Reading side-chain substitutions in a nanobody against a Microvirga protein

The target is a DUF6894 domain-containing protein from Microvirga.

Target sequence: MARYYFDIHDGAQSVRDDDGAEFDSLDAAVQAATRSAAEIGTIRLGRGDTRDVVIEVRDERSQRVCTVKASMDREREEYYRLSVVG

Starting nanobody, numbered sequentially along the chain: AVQLQASGGGFVQPGGSLRLSCAASGFIFSLYAMGWFRQAPGKEREFVSSISFDGGTTNYADSVKGRFTISRDNSKNTVYLQMNSLRAEDTATYYCAKLYFFIDPSLVARWGQGTQVTVSS

Predicted complex (target, then binder):
Amino acid sequence: MARYYFDIHDGAQSVRDDDGAEFDSLDAAVQAATRSAAEIGTIRLGRGDTRDVVIEVRDERSQRVCTVKASMDREREEYYRLSVVG
Amino acid sequence: AVQLQASGGGFVQPGGSLRLSCAASGFIFSLYAMGWFRQAPGKEREFVSSISFDGGTTNYADSVKGRFTISRDNSKNTVYLQMNSLRAEDTATYYCAKLYFFIDPSLVARWGQGTQVTVSS
Repeated sequence: MARYYFDIHDGAQSVRDDDGAEFDSLDAAVQAATRSAAEIGTIRLGRGDTRDVVIEVRDERSQRVCTVKASMDREREEYYRLSVVG
Repeated sequence: AVQLQASGGGFVQPGGSLRLSCAASGFIFSLYAMGWFRQAPGKEREFVSSISFDGGTTNYADSVKGRFTISRDNSKNTVYLQMNSLRAEDTATYYCAKLYFFIDPSLVARWGQGTQVTVSS
């Protein structure tokens, strides 16, 4: 078990995690960060917000050990289909 | 500094209702999931309910499903717990909690101060 900290950067805000959480391994912490970034991004994309979601994983020594980035790109398939068809 | 202030507890008869509120400060509330936990005398603290950062996903312990409703108002930095059809076994100190981005109740980032709920005839 080790404690990891998750800082969020979403293009408009930066939020430092002073609390952290305990994980069995770095891989487990990275998977949690990955799922979190994807979930935040998916919800925001549904509202038309395509800003990147970046989570930096820090260890107990305050070393950045992983960066997870969820990039959303809303392709305009509807506009493309409408332009080609109509 | 993170502060989580739960309020709205009190004494109520079985079948009654209470609404708990938790005012949050010291962090960007709209980026975090929130939860409610409770601890009865002599028992372990247990999960009650959680809500995602935007309010779109909620979870409930089986013992409270259909009776309790969690909600949040991000413009007021407040999370709520509406408790209906209260039973004696709901008697506990209720704590609100700052959770990480996903609503995994094993990953509590910060605890609030508790508010007492007592259900008795």

Every structure and binding effect described here is computed, not measured.

What does I103S, in the binder's CDR3 loop, do?

Prediction: The variant ranks about level with the start, which remains the template. The start has no reliably modelled pose, whereas Ser103 hydrogen bonds to target Glu39 through both backbone and side chain. That alone does not lift the ranking.

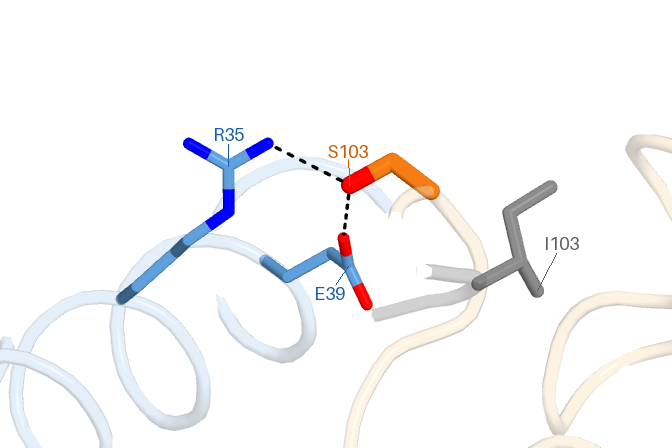
I103S near target Arg35 and Glu39, with the old binder laid onto the new pose, the old side chain gray, the new one orange and target residues blue. Throughout, dashed lines are the polar contacts of just the one model drawn; the discussion ignores those that don't recur across predictions.

How about L107N, further along CDR3?

Prediction: Computed binding is essentially unchanged, and the template stays. Asn107 rests against target Phe23, but a polar amide probably gains little from an aromatic neighbor.

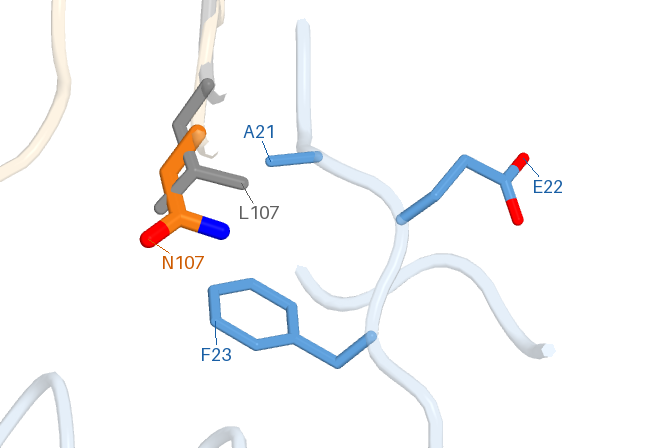
L107N beside target Ala21, Glu22 and Phe23.

What happens with I28T/I103S, spanning CDR1 and CDR3?

Prediction: Computed binding goes up, and this variant becomes the template. Thr28 sits against target Val15, while Ser103 again bonds to target Glu39. Since I103S alone is neutral, I28T appears to make the difference, though it may need the serine alongside it.

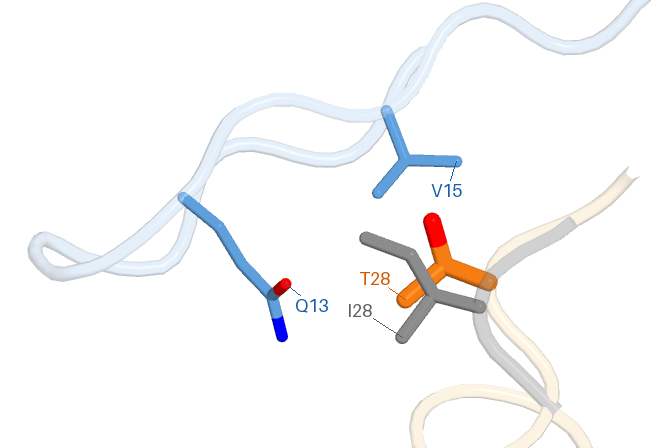
I28T beside target Gln13 and Val15.

Does Y32R in CDR1 change the ranking?

Prediction: It ranks about the same, so Tyr32 stays. The tyrosine contacts target Ile8. Arginine keeps that contact and reaches the target's Val15 and Phe6 backbone, while binder Ser30 and Tyr100 gain hydrogen bonds. The contacts do not explain why these additions bring no benefit.

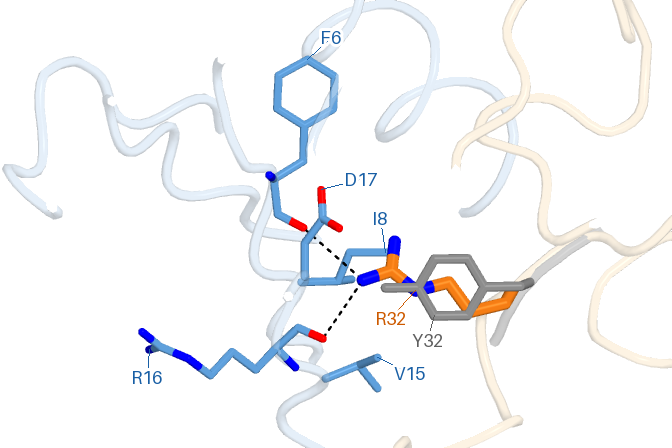
Y32R among target Phe6, Ile8, Val15, Arg16 and Asp17.

How does Y100T in CDR3 fare?

Prediction: The calculation disfavors it. Tyr100 lies against target Phe6, Asp17 and Gly20, hydrogen bonding to the aspartate and the glycine backbone. With threonine, likely too short to span this patch, the binder can no longer be placed reliably.

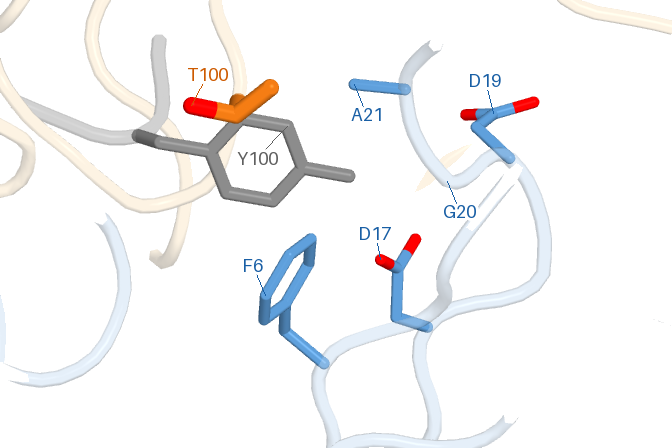
Y100T near target Phe6, Asp17 and Gly20.

What about F53W/R110Y, in CDR2 and CDR3?

Prediction: The pair ranks far worse. In the template, Phe53 meets Ile40, Ile43 and Arg44 on the target's helix, and Arg110 forms a salt bridge with target Asp19. The variant's pose is uncertain. Extra bulk, lost charge or both could be responsible.

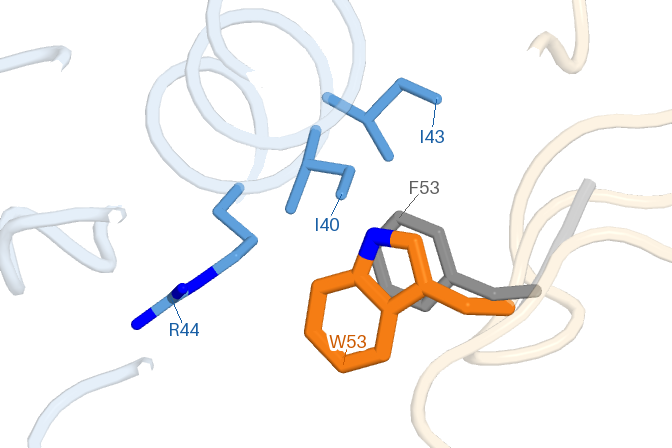
F53W near target Ile40, Ile43 and Arg44.

And R110G on its own?

Prediction: Computed binding goes down. Glycine has no side chain to pair with target Asp19, and no dependable pose emerges. This suggests that the arginine helps hold the binder against that acidic loop.

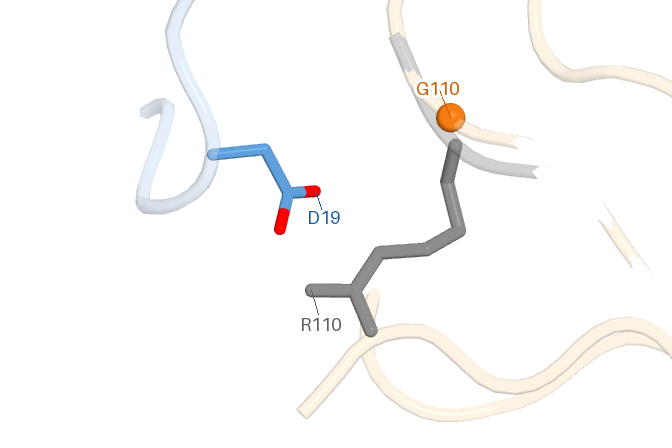
R110G near target Asp19.

Where does L31R in CDR1 land?

Prediction: It roughly ties with the template, which is retained. Like leucine, Arg31 touches target Gln13 and Val15, and it adds a hydrogen bond to that glutamine and a salt bridge to target Asp10. It also approaches target Arg44, where repulsion may cancel the gain.

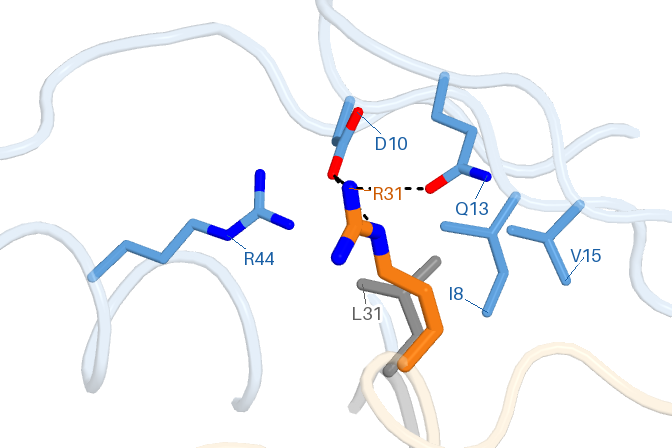
L31R among target Asp10, Gln13, Val15 and Arg44.

What is the effect of T57I in CDR2?

Prediction: The calculation favors it, making this the new template. Thr57 has no consistent partner, whereas Ile57 leans on target Ile43. A larger, nonpolar side chain plausibly covers more of this hydrophobic spot on the helix.

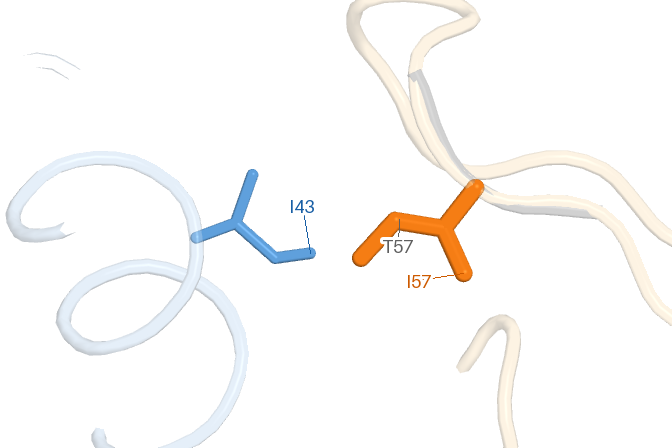
T57I beside target Ile43.

How does Y100M compare?

Prediction: It is inferior by the score. Methionine still reaches target Phe6 but gives up tyrosine's packing and hydrogen bonds with target Asp17 and Gly20. Binder Leu31 also loses target Gln13, and binder Arg110 nears the like-charged target Arg3. Hydrophobic contact alone seems insufficient here.

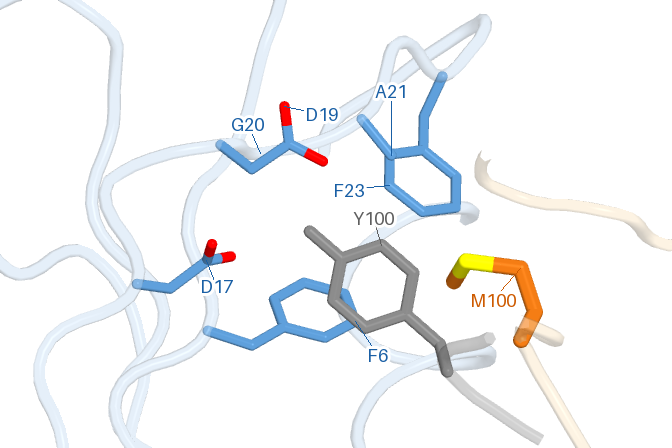
Y100M near target Phe6, Asp17, Gly20 and Phe23.

What follows from F101S in CDR3?

Prediction: Computed binding goes up sharply, and the variant takes over as template. Phe101 lies across target Ala32, Arg35 and Ser36. Serine keeps the arginine contact and adds a hydrogen bond to target Glu39, while binder Leu107 shifts from target Phe23 to Ala32. A small polar residue may let the loop settle more comfortably against the helix.

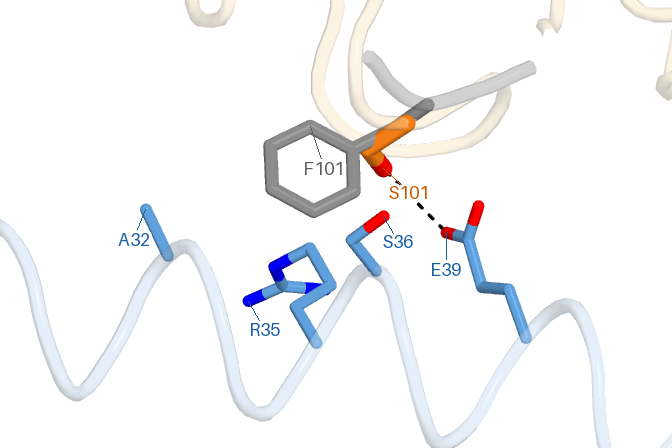
F101S beside target Ala32, Arg35, Ser36 and Glu39.

Does L31T make a difference?

Prediction: Computed binding holds steady, and Leu31 is kept. Threonine retains target Val15 and trades target Gln13 for Ile8, while binder Tyr32 also picks up the valine. The two arrangements look roughly interchangeable.

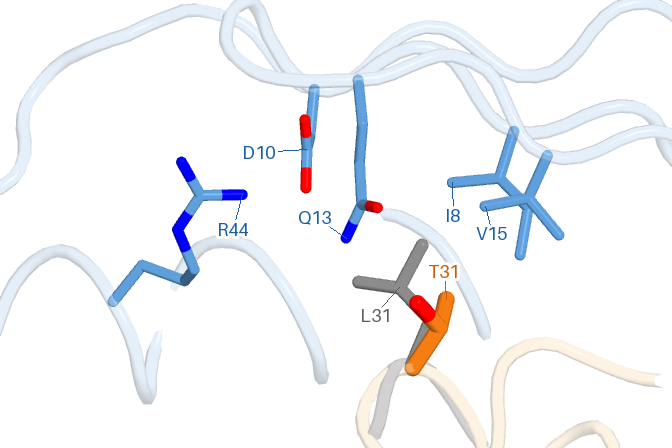
L31T near target Ile8, Gln13 and Val15.

What does L107A do?

Prediction: This variant ranks worse. Leu107 reaches target Ala32, but the shorter alanine finds no lasting contact, and binder Phe102 loses target Ile43. The leucine may help brace CDR3 along the helix.

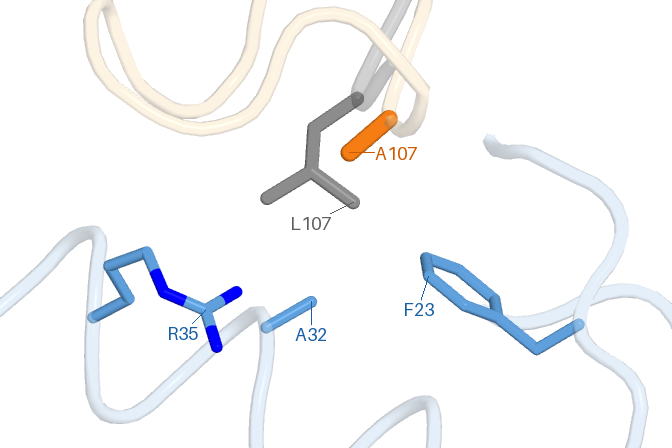
L107A near target Phe23, Ala32 and Arg35.

How do the neighboring CDR3 substitutions F102R/S103F fare?

Prediction: They are strongly disfavored by the calculation. Arg102 gains a salt bridge to target Glu39 but lacks phenylalanine's contact with target Ile43. Phe103 touches the same glutamate without serine's hydrogen bonds, and binder Ser101 and Asp104 stop packing against target Arg35. The losses apparently outweigh the new bridge, though neither substitution can be blamed alone.

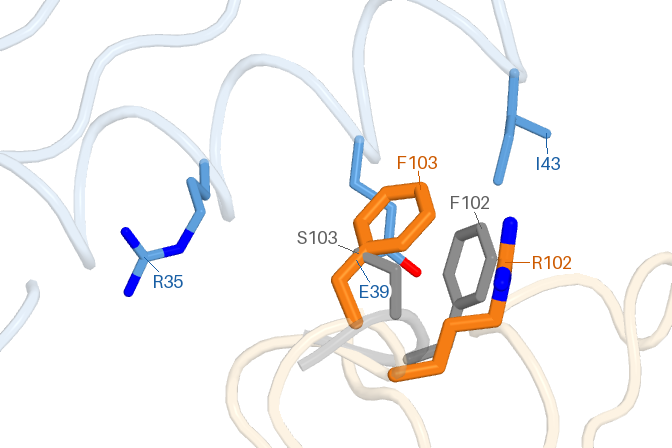
F102R/S103F beside target Arg35, Glu39 and Ile43.

What happens with Y100L/R110Y?

Prediction: Computed binding goes down steeply. Leu100 contacts target Phe6 and Phe23 but loses tyrosine's hydrogen bonds to target Asp17, Gly20 and Ser36. Tyr110 has no stable partner, and target Asp19 loses its salt bridges to binder positions 110 and 98. A new backbone hydrogen bond from binder Val2 to that aspartate evidently cannot compensate. Both substitutions may contribute.

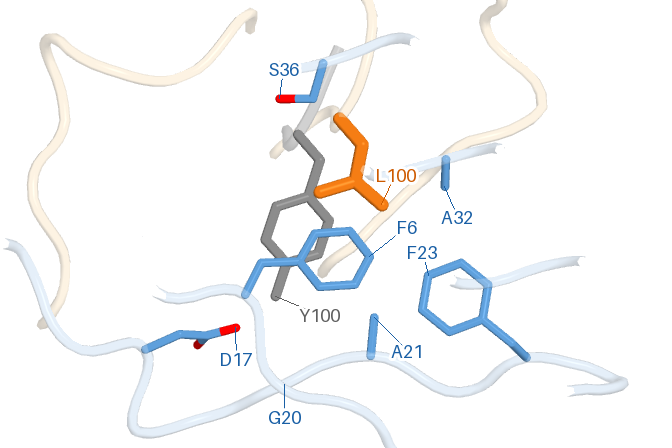
Y100L among target Phe6, Asp17, Gly20, Phe23 and Ser36.

Where does S101E rank?

Prediction: It ranks far worse than the template. Glutamate forms a salt bridge with target Arg35, but replaces serine's hydrogen bond to target Glu39 with a nearby like charge. Binder Phe102, Asp104 and Leu107 all lose packing along the helix. Repulsion and added size may together unseat the loop.

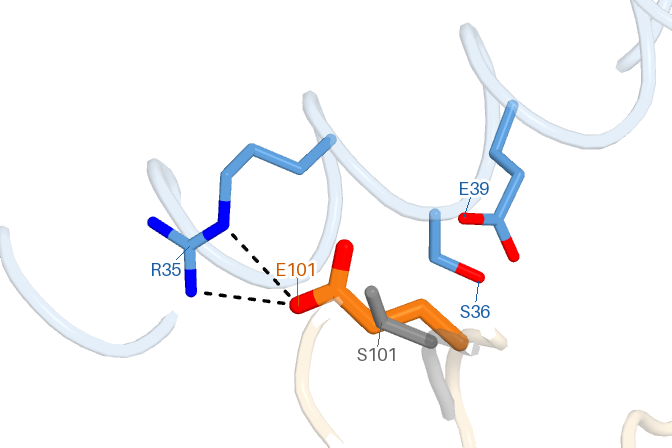
S101E beside target Arg35, Ser36 and Glu39.

And S103D?

Prediction: The calculation disfavors this substitution. The backbone hydrogen bond to target Glu39 survives, but the side-chain bond does not. Serine's hydroxyl can donate to a carboxylate, whereas aspartate presumably repels it.

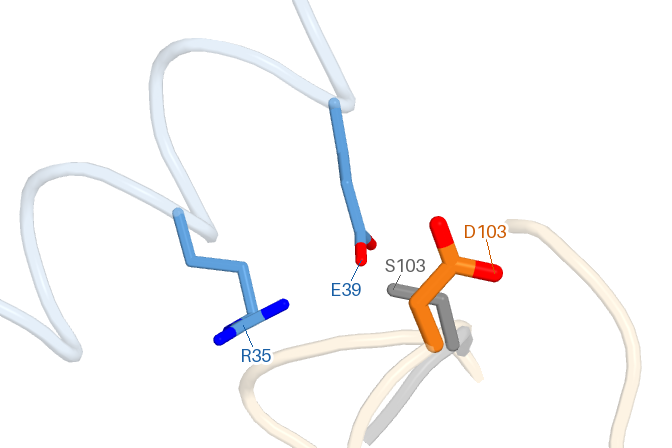
S103D near target Arg35 and Glu39.

What is the effect of D54L in CDR2?

Prediction: The variant is inferior by the score. Asp54 forms a salt bridge with target Arg47. Leucine still touches that arginine and adds target Ile43, but the extra packing seems worth less than the charge pair.

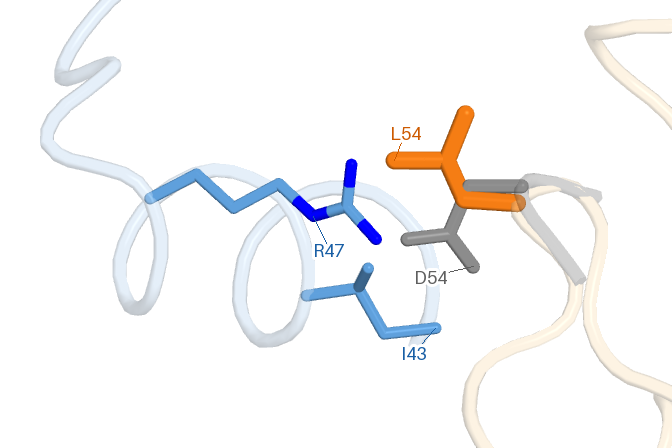
D54L beside target Ile43 and Arg47.

How does K98R in CDR3 compare?

Prediction: Computed binding goes down. Lys98 pairs with target Asp19, and arginine bridges to both that residue and target Asp17. Binder Asp104 loses its packing against target Arg35, hinting at a shifted loop, but the contacts do not clearly explain the drop.

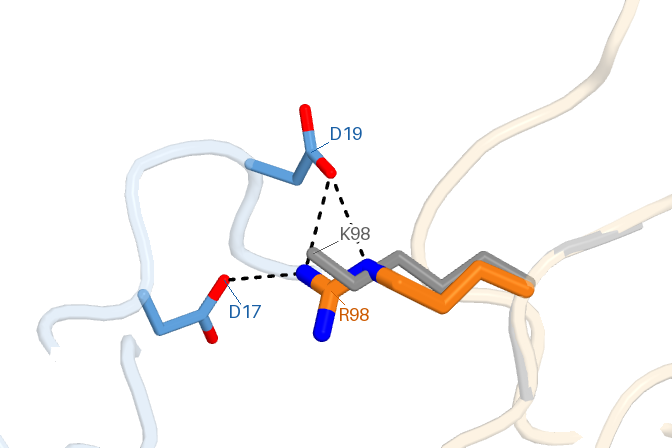
K98R near target Asp17 and Asp19.

The best design overall carries I28T/T57I/F101S/I103S. It ranks far better than the start, and its interface is predicted with confidence.

Final sequence: AVQLQASGGGFVQPGGSLRLSCAASGFTFSLYAMGWFRQAPGKEREFVSSISFDGGITNYADSVKGRFTISRDNSKNTVYLQMNSLRAEDTATYYCAKLYSFSDPSLVARWGQGTQVTVSS

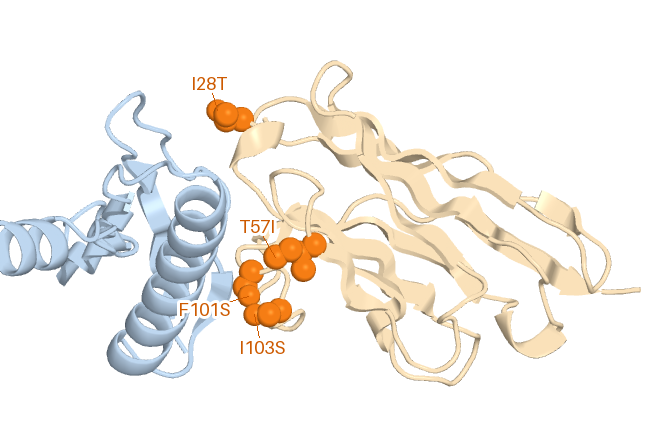
The final complex, with the target pale blue, the binder pale orange and side chains that differ from the start as orange spheres.

The predictions favor a binder whose CDR3 engages both the target's acidic loop and its helix. At the loop, they prefer binder Lys98 and Arg110 paired with target Asp19, and Tyr100 combining ring packing with hydrogen bonds. Along the helix, they favor small, neutral hydrogen-bond donors at binder positions 101 and 103, facing target Glu39. The best design also keeps Phe102 on target Ile43, Asp104 paired with target Arg35, and Leu107 reaching target Ala32.

In CDR2, the preferred arrangement sets hydrophobic Phe53 and Ile57 against the target's helical isoleucines, with acidic Asp54 facing target Arg47. In CDR1, threonine is favored at 28 alongside Ser103, while positions 31 and 32 tolerate the alternatives tried. The calculations argue against acidic side chains near target Glu39, bulk at binder position 101, trimming positions 100, 107 or 110, and adding a salt bridge at the cost of existing packing.